# A nanobody against a DUF4258 domain protein

Target, a DUF4258 domain-containing protein from Micromonosporaceae: MPYRWLQIAFGVIATRGIEPHEVIQVLSSGHRRIVPAHTPEGIPLRSIWGRTATGRALIVVVRPVEGFDSVIIGARELSATQGEEFEAWENGR

Starting nanobody (VHH): QVQLQESGGGLVQPGGSLRLSCAASGSTSGIELIGWYRQVPGKERELVATIFRNGNTFFADSARGRFTISRGNAKNTVYLQMNNLKPEDTAVYYCWSDKDGLYLGTTWGQGTQVTVSS

Predicted structure:
């Protein structure tokens, strides 16, 4: 299940103070919430909520592509509201 | 809610230059990305250039070295300066923006035609 980076994604995470290795930690996490998503044009995406090794809660968005690969599009920290929702999800599992 | 208005398209000869403008209005605070895609009929839209809130820029390979992107003083207008234009640059150019950089809530302008032909 290899991940590739959309080149612009490096810029996206840098503006948020997120390192590439933190994104990989979320994507490799055994306890993450996967939420289907779409662009406004309807292109399917996956929204993945998870924690880095230091406990930082992120949302990572990837686009599935042929050959079982996914392309990393971007990431940010969960909002306060999303963080509360994610905590509830984590504790109810 | 953000509205985007493009201007500056037109007909130009190979080797020529054009400057596209995109004016953003509405709820523009917090826009993370603003920039340009282009579309040739029958193909998907492709990224051309983006400017981030912190001022960093990104260019597709086809644009790197020939195009520049900048903000106006009020930061609600973005310019794409296109130099050394080639026939393969012919497309509808769309301004686009996204508040969080995740492509889940993008806003698009209506597009402006750029035609490069002798």
């Amino acid at each position: 299940m290899p991940y590739r980076w959309l080149q612009i994604a490096f810029g996206v995470i840098a503006t948020r103070g997120i390192e590439p290795h933190e994104v990989i930690q979320v994507l490799s996490s055994g306890h993450r919430r996967i939420v289907p998503a779409h662009t406004p044009e309807g292109i399917p995406l996956r929204s993945i909520w998870g924690r880095t090794a230091t406990g930082r809660a992120l949302i990572v968005v990837v686009r599935p592509v042929e050959g079982f690969d996914s392309v990393i599009i971007g990431a940010r920290e969960l909002s306060a509201t999303q963080g509360e929702e994610f905590e509830a999800w984590e504790n109810g599992r | 809610q953000v509205q985007l208005q493009e201007s500056g398209g037109g007909l130009v000869q190979p080797g020529g230059s054009l400057r596209l403008s995109c004016a953003a209005s509405g709820s523009t605070s917090g826009i993370e990305l603003i920039g340009w895609y282009r579309q040739v009929p029958g193909k998907e839209r492709e990224l051309v250039a983006t400017i981030f809130r912190n001022g960093n820029t990104f260019f597709a390979d086809s644009a790197r070295g020939r195009f520049t992107i900048s903000r106006g003083n009020a930061k609600n207008t973005v310019y794409l300066q296109m130099n050394n234009l080639k026939p393969e640059d012919t497309a509808v150019y769309y301004c686009w923006s996204d508040k969080d950089g995740l492509y889940l809530g993008t806003t698009w302008g209506q597009g402006t035609q750029v035609t490069v032909s002798s």

The site combined a helical stretch of the target, including Ile8, Val12, Thr15 and Arg16, with strands and loops carrying His38 to Glu41, Val61, and Ile73 to Arg76. Initially, the nanobody's CDR1 and CDR2 faced the helix, while CDR3 reached the strands. Numbering is sequential along each chain, without an antibody scheme.

All structures and binding effects were predicted by computer rather than measured. Each variant was made from, and compared with, the best design so far, called the current lead.

## CDR2 and CDR1 along the helix

Relative to the starting design, F52A seemed to disfavor complex formation in the prediction. Phe52 in CDR2 had lain against the target's Ile8, Gly11, Val12 and Thr15, whereas the alanine variant could not be placed reliably. A methyl group probably covered too little of this surface.

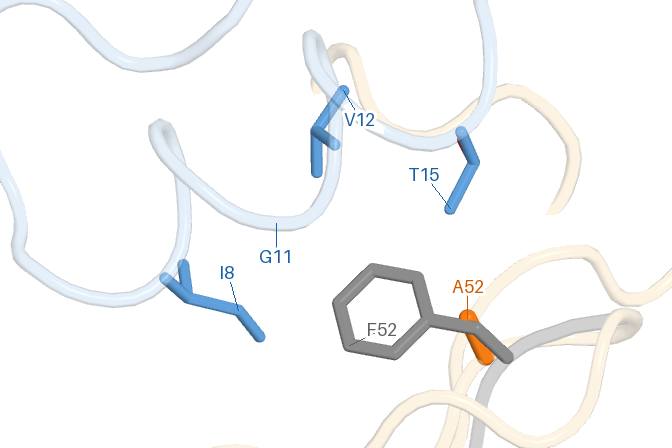
F52A beside target Ile8, Gly11, Val12 and Thr15, with the old side chain gray, the new one orange and target residues blue. Dashes in these pictures mark polar contacts in a single prediction; some don't hold up in repeat predictions, and the text doesn't count them.

Predicted binding after N54F was also reduced. Asn54 in CDR2 had only grazed the target's Thr15, and phenylalanine left the binding mode uncertain. So slight an original contact did little to explain the loss.

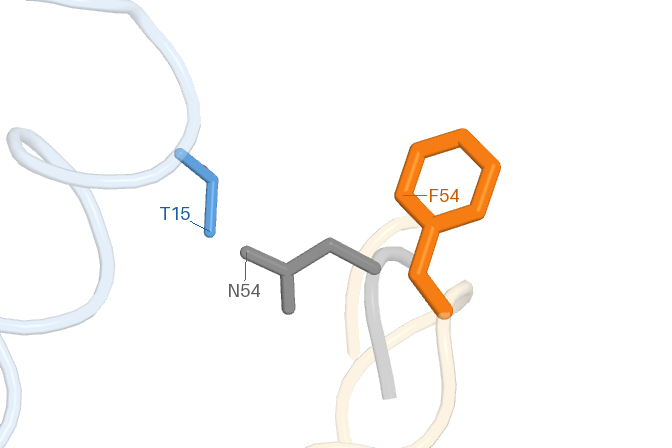
N54F beside target Thr15.

All told, the F52Y variant was predicted to bind far more strongly, and it became the current lead. The nanobody shifted, and Tyr52 retained only the target's Ile8 from phenylalanine's contacts. Binder residues Leu33, Thr50 and Phe58 lost helix contacts, but framework Tyr37 gained packing on the target's Pro40 and Glu41 and a hydrogen bond to Glu41. The added hydroxyl made no bond itself, so the benefit may have come from the repositioning.

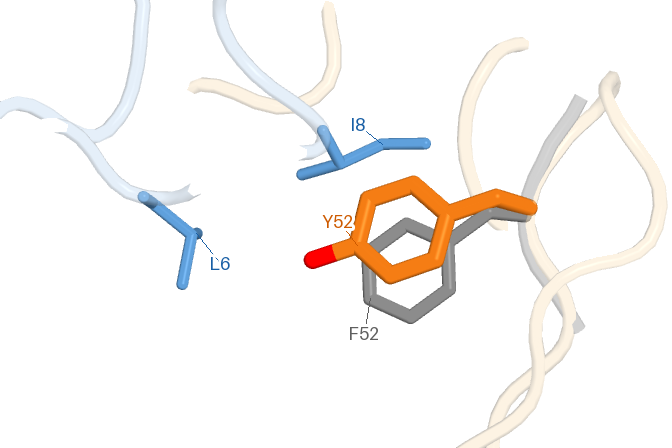
F52Y with target Leu6 and Ile8, the old binder laid onto the new pose.

Set against this new lead, E32D was computed to be far worse. Glu32 in CDR1 had rested on the target's Val12, while the aspartate variant had no dependable pose. Aspartate keeps the charge but is one methylene shorter, which suggested that reach mattered.

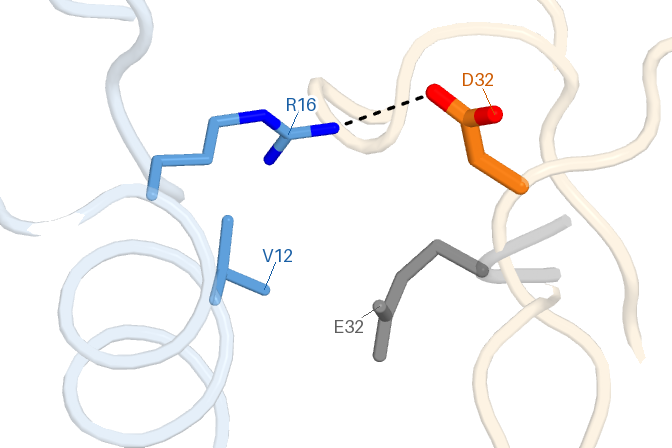
E32D near target Val12 and Arg16.

## CDR3 between the helix and the strands

The D100V mutation severely compromised predicted affinity. Asp100 had packed against the target's Arg76 and formed a salt bridge with it, while its backbone hydrogen-bonded to the target's Arg16. With valine, no convincing complex emerged. Removing a negative charge near these arginines was a plausible cause.

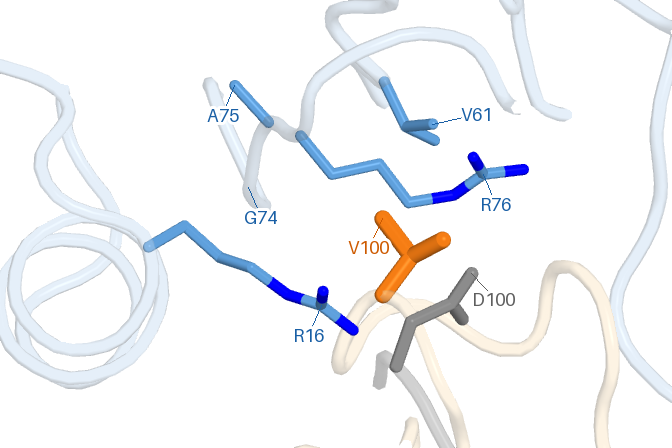
D100V with target Arg16, Val61, Gly74, Ala75 and Arg76.

In the L102F variant, modelled recognition of the target was far poorer. Leu102 had nestled against the target's Val61, Gly74, Ala75 and Arg76, but phenylalanine gave no trustworthy placement. Both are hydrophobic, so the patch probably selected for shape and could not accommodate a rigid ring.

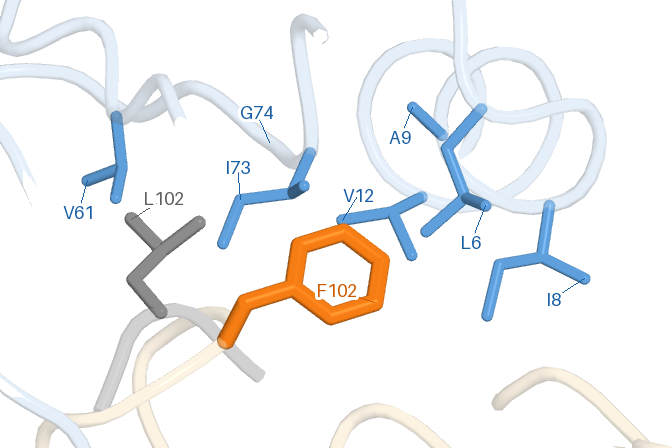
L102F among target residues including Val12, Val61, Ile73 and Gly74.

## CDR3 across the strands and the Pro40 loop

Relative to the current lead, T106Y seemed to favor the modelled complex, and it was carried forward alongside F52Y. Thr106 had made no lasting contact. Tyrosine reached the target, packing on Pro40 and hydrogen-bonding to the backbone of His38. Aromatic rings sit well against proline, which may have contributed.

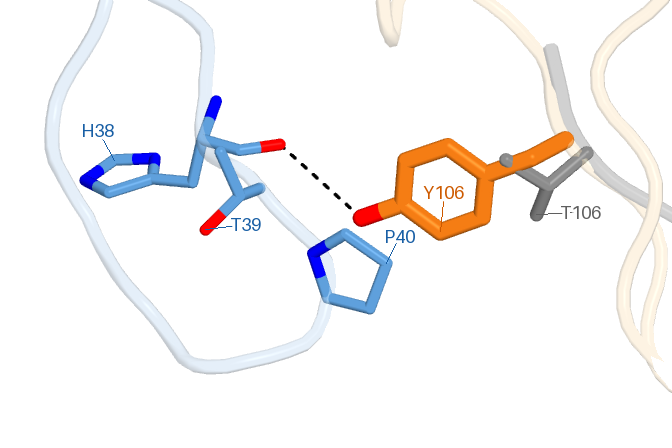
T106Y with target His38, Thr39 and Pro40.

Binding after L102I was predicted to fall. Isoleucine touched the same target residues as leucine: Val61 and Ile73 through Arg76. Elsewhere, the binder gained hydrogen bonds from Glu32 to Thr15 and from the Lys99 backbone to Arg16, but lost those from the Asp100 backbone to Arg16 and from Tyr106 to the His38 backbone. Branching nearer the main chain may have disturbed the loop, again pointing to shape.

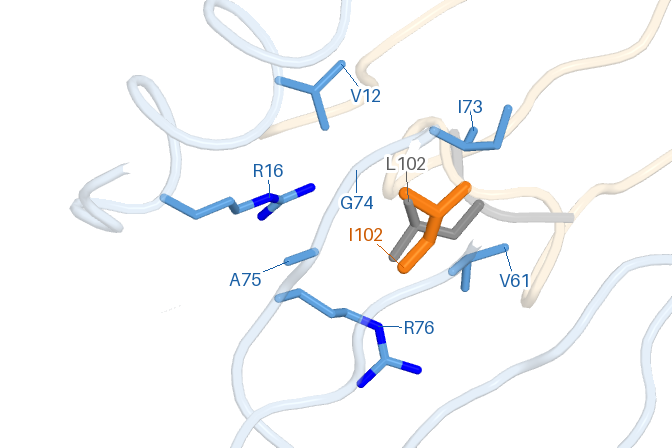
L102I with target Val12, Arg16, Val61 and Ile73 through Arg76.

On balance, the Y106W variant was expected to bind more weakly. Tryptophan preserved tyrosine's hydrogen bond to the target's His38 backbone and its packing on Pro40, and added packing on His38 and Thr39. The broader contact brought no benefit, and the contacts did not reveal why.

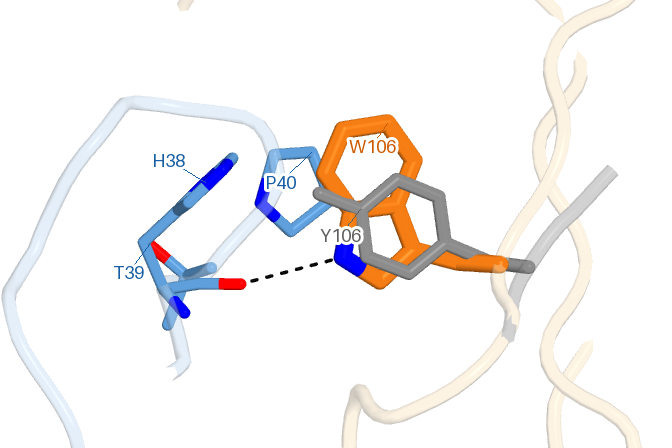
Y106W with target His38, Thr39 and Pro40.

Against the current lead, D100W came out far worse in the calculation. Aspartate's salt bridge to the target's Arg76 was no longer possible, and the variant found no credible pose. Tryptophan can stack on arginine, yet it fared poorly, as valine had, consistent with a preference for a small, acidic residue.

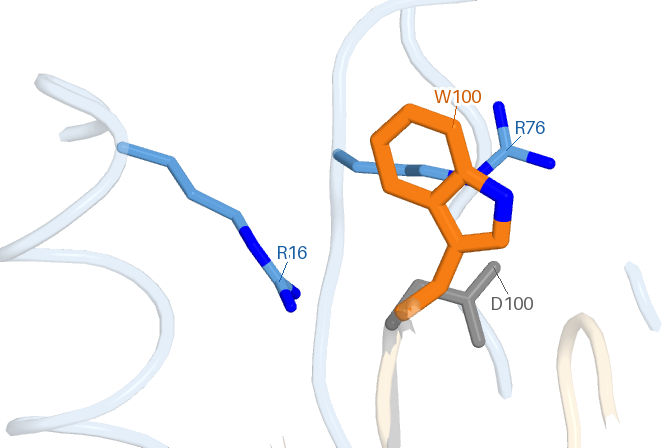
D100W near target Arg16 and Arg76, the variant laid onto the earlier design's pose.

The Y106N mutation left predicted affinity about the same, and Tyr106 was retained. Asparagine lost the hydrogen bond to the target's His38 backbone and only brushed Pro40. Since it matched tyrosine while tryptophan fell short, ring packing alone could not explain this position's preferences.

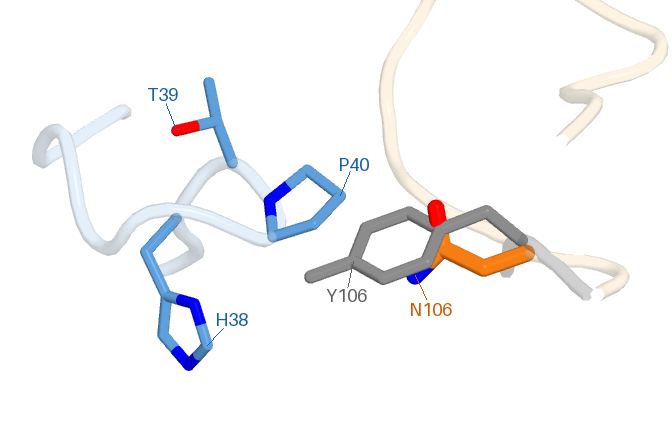
Y106N with target His38, Thr39 and Pro40.

## CDR2 and CDR3 around the helix

In the K99S variant, computed recognition of the target was poorer. Lys99 in CDR3 had made only glancing contact with the target's Arg16, and serine made no persistent contact. Lysine may have supported the loop's conformation, but the contacts left the cause open.

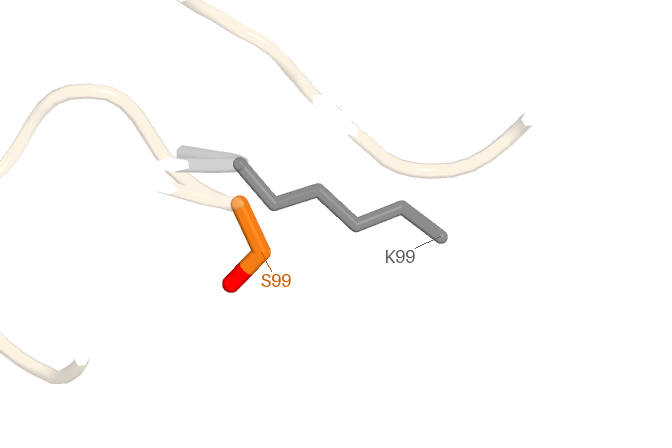
K99S, with no target residue close enough to be drawn.

Relative to the current lead, Y52V seemed to leave predicted complex formation essentially unaffected, so Tyr52 stayed. Valine, like tyrosine, packed on the target's Ile8, but the nanobody moved. Its Tyr37 lost the target's Pro40 and Glu41, while its Glu32 gained a hydrogen bond to Thr15 and packing on Arg16, and its Leu33 reached Ile8. These changes may have offset one another.

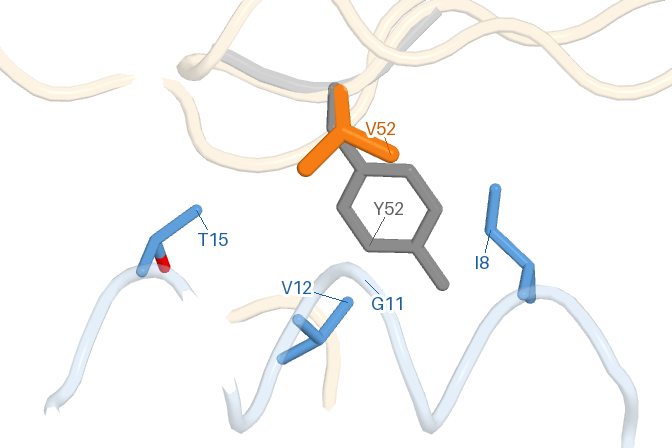
Y52V with target Ile8, Gly11, Val12 and Thr15, the old binder laid onto the new pose.

Predicted binding after Y103W was greatly improved, and this variant became the current lead. Tyr103 in CDR3 had packed on the target's Thr39, Pro40 and Leu45. Tryptophan kept Thr39 and Leu45 and exchanged Pro40 for Leu6 and Ile73, so its larger ring probably filled this mostly hydrophobic patch better.

The pose also shifted. Binder Tyr37 lost its contacts with Pro40 and Glu41, but along the target's helix Glu32 hydrogen-bonded to Thr15, Leu33 packed on Val12, and Tyr52 hydrogen-bonded to the Ile8 backbone.

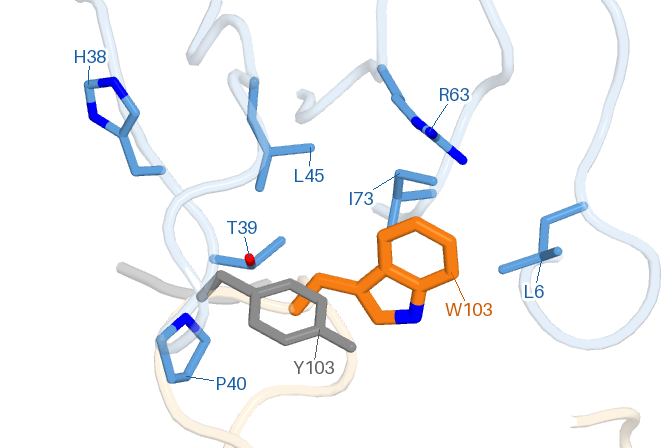
Y103W among target residues including Leu6, Thr39, Pro40, Leu45 and Ile73.

Overall, the Y52L variant was predicted to bind more weakly than this lead. Tyr52 now covered the target's Ile8, Gly11 and Val12; leucine lost Val12 and could not make the hydrogen bond to the Ile8 backbone. The binder's Leu33 and Thr50 gained contact with Ile8, while its Trp96 lost it. The hydroxyl probably mattered in this pose, although valine had matched tyrosine before Y103W.

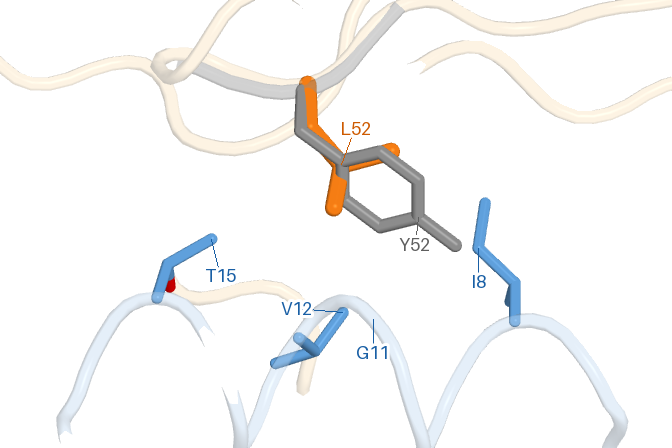
Y52L with target Ile8, Gly11, Val12 and Thr15.

## CDR3 beside Val12 and Gly74

Compared with the current lead, G101S was computed to be far worse. Gly101 had lightly touched the target's Val12, Arg16, Ile73 and Gly74, and the serine variant could not be positioned with confidence. There may have been no room for a side chain, or the loop may have needed backbone angles that glycine adopts most easily.

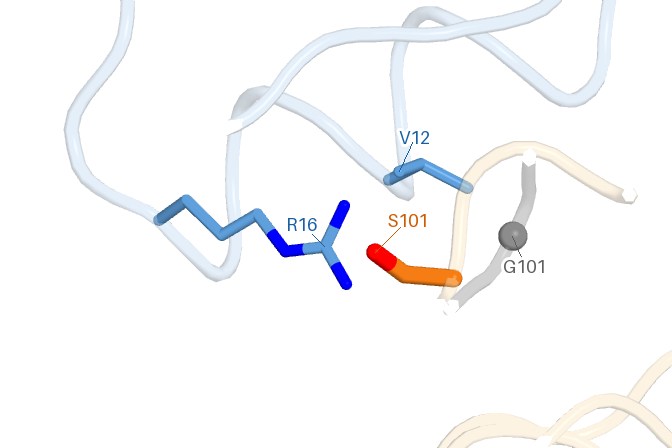
G101S near target Val12 and Arg16, the variant laid onto the earlier design's pose.

The G101F mutation likewise cut predicted affinity sharply. Glycine's light contacts with helix and strand gave way to an unresolved binding mode. That both a small polar side chain and a large nonpolar one fared so poorly suggested a need for glycine itself.

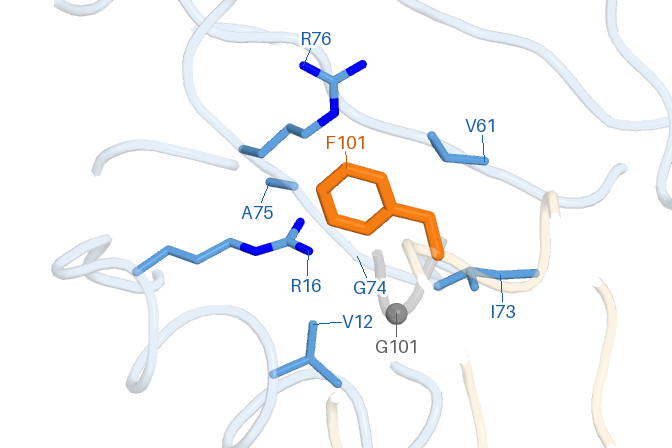
G101F with target Val12, Arg16, Val61 and Ile73 through Arg76.

## The whole interface

The best design combined F52Y, T106Y and Y103W. It had a confidently modelled interface and was predicted to bind far better than the start.

Final nanobody: QVQLQESGGGLVQPGGSLRLSCAASGSTSGIELIGWYRQVPGKERELVATIYRNGNTFFADSARGRFTISRGNAKNTVYLQMNNLKPEDTAVYYCWSDKDGLWLGYTWGQGTQVTVSS

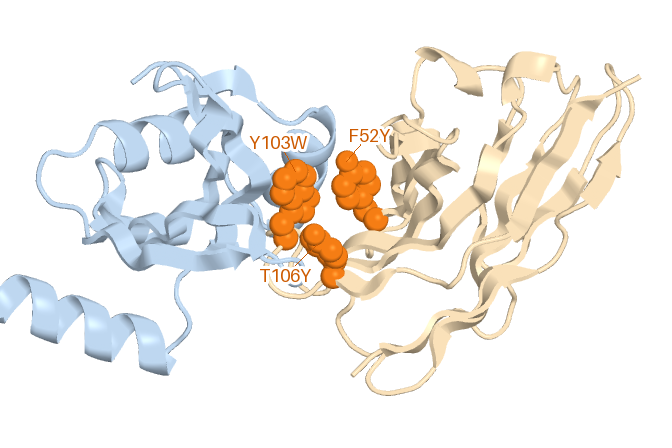
The final complex, with the target pale blue, the binder pale orange and side chains that differ from the start as orange spheres.

Along the target's helix, the predictions favored tyrosine at binder position 52, covering Ile8, Gly11 and Val12 and bonding to the backbone. They also favored glutamate at 32, which finally hydrogen-bonded to Thr15 and formed a salt bridge with Arg16. The binder's Leu33, Phe58 and Trp96 added packing but were never varied.

In CDR3, the predictions favored leucine at 102 against the target's Val61 and Gly74 through Arg76, and tryptophan at 103 against Leu6, Thr39, Leu45 and Ile73. Glycine was preferred at 101 and aspartate at 100, although the final model kept only Asp100's backbone bond to Arg16. Tyr106 ended up against the target's Thr39, Pro40 and Glu41, but asparagine had served about as well earlier.

The predictions argued against a side chain at 101, hydrophobic replacements at 100, isoleucine or phenylalanine at 102, and shortening Glu32 or Lys99. Alanine or leucine at 52, phenylalanine at 54 and tryptophan at 106 were also disfavored. Extra bulk helped in the models only at particular positions, and more contact did not by itself mean stronger predicted binding.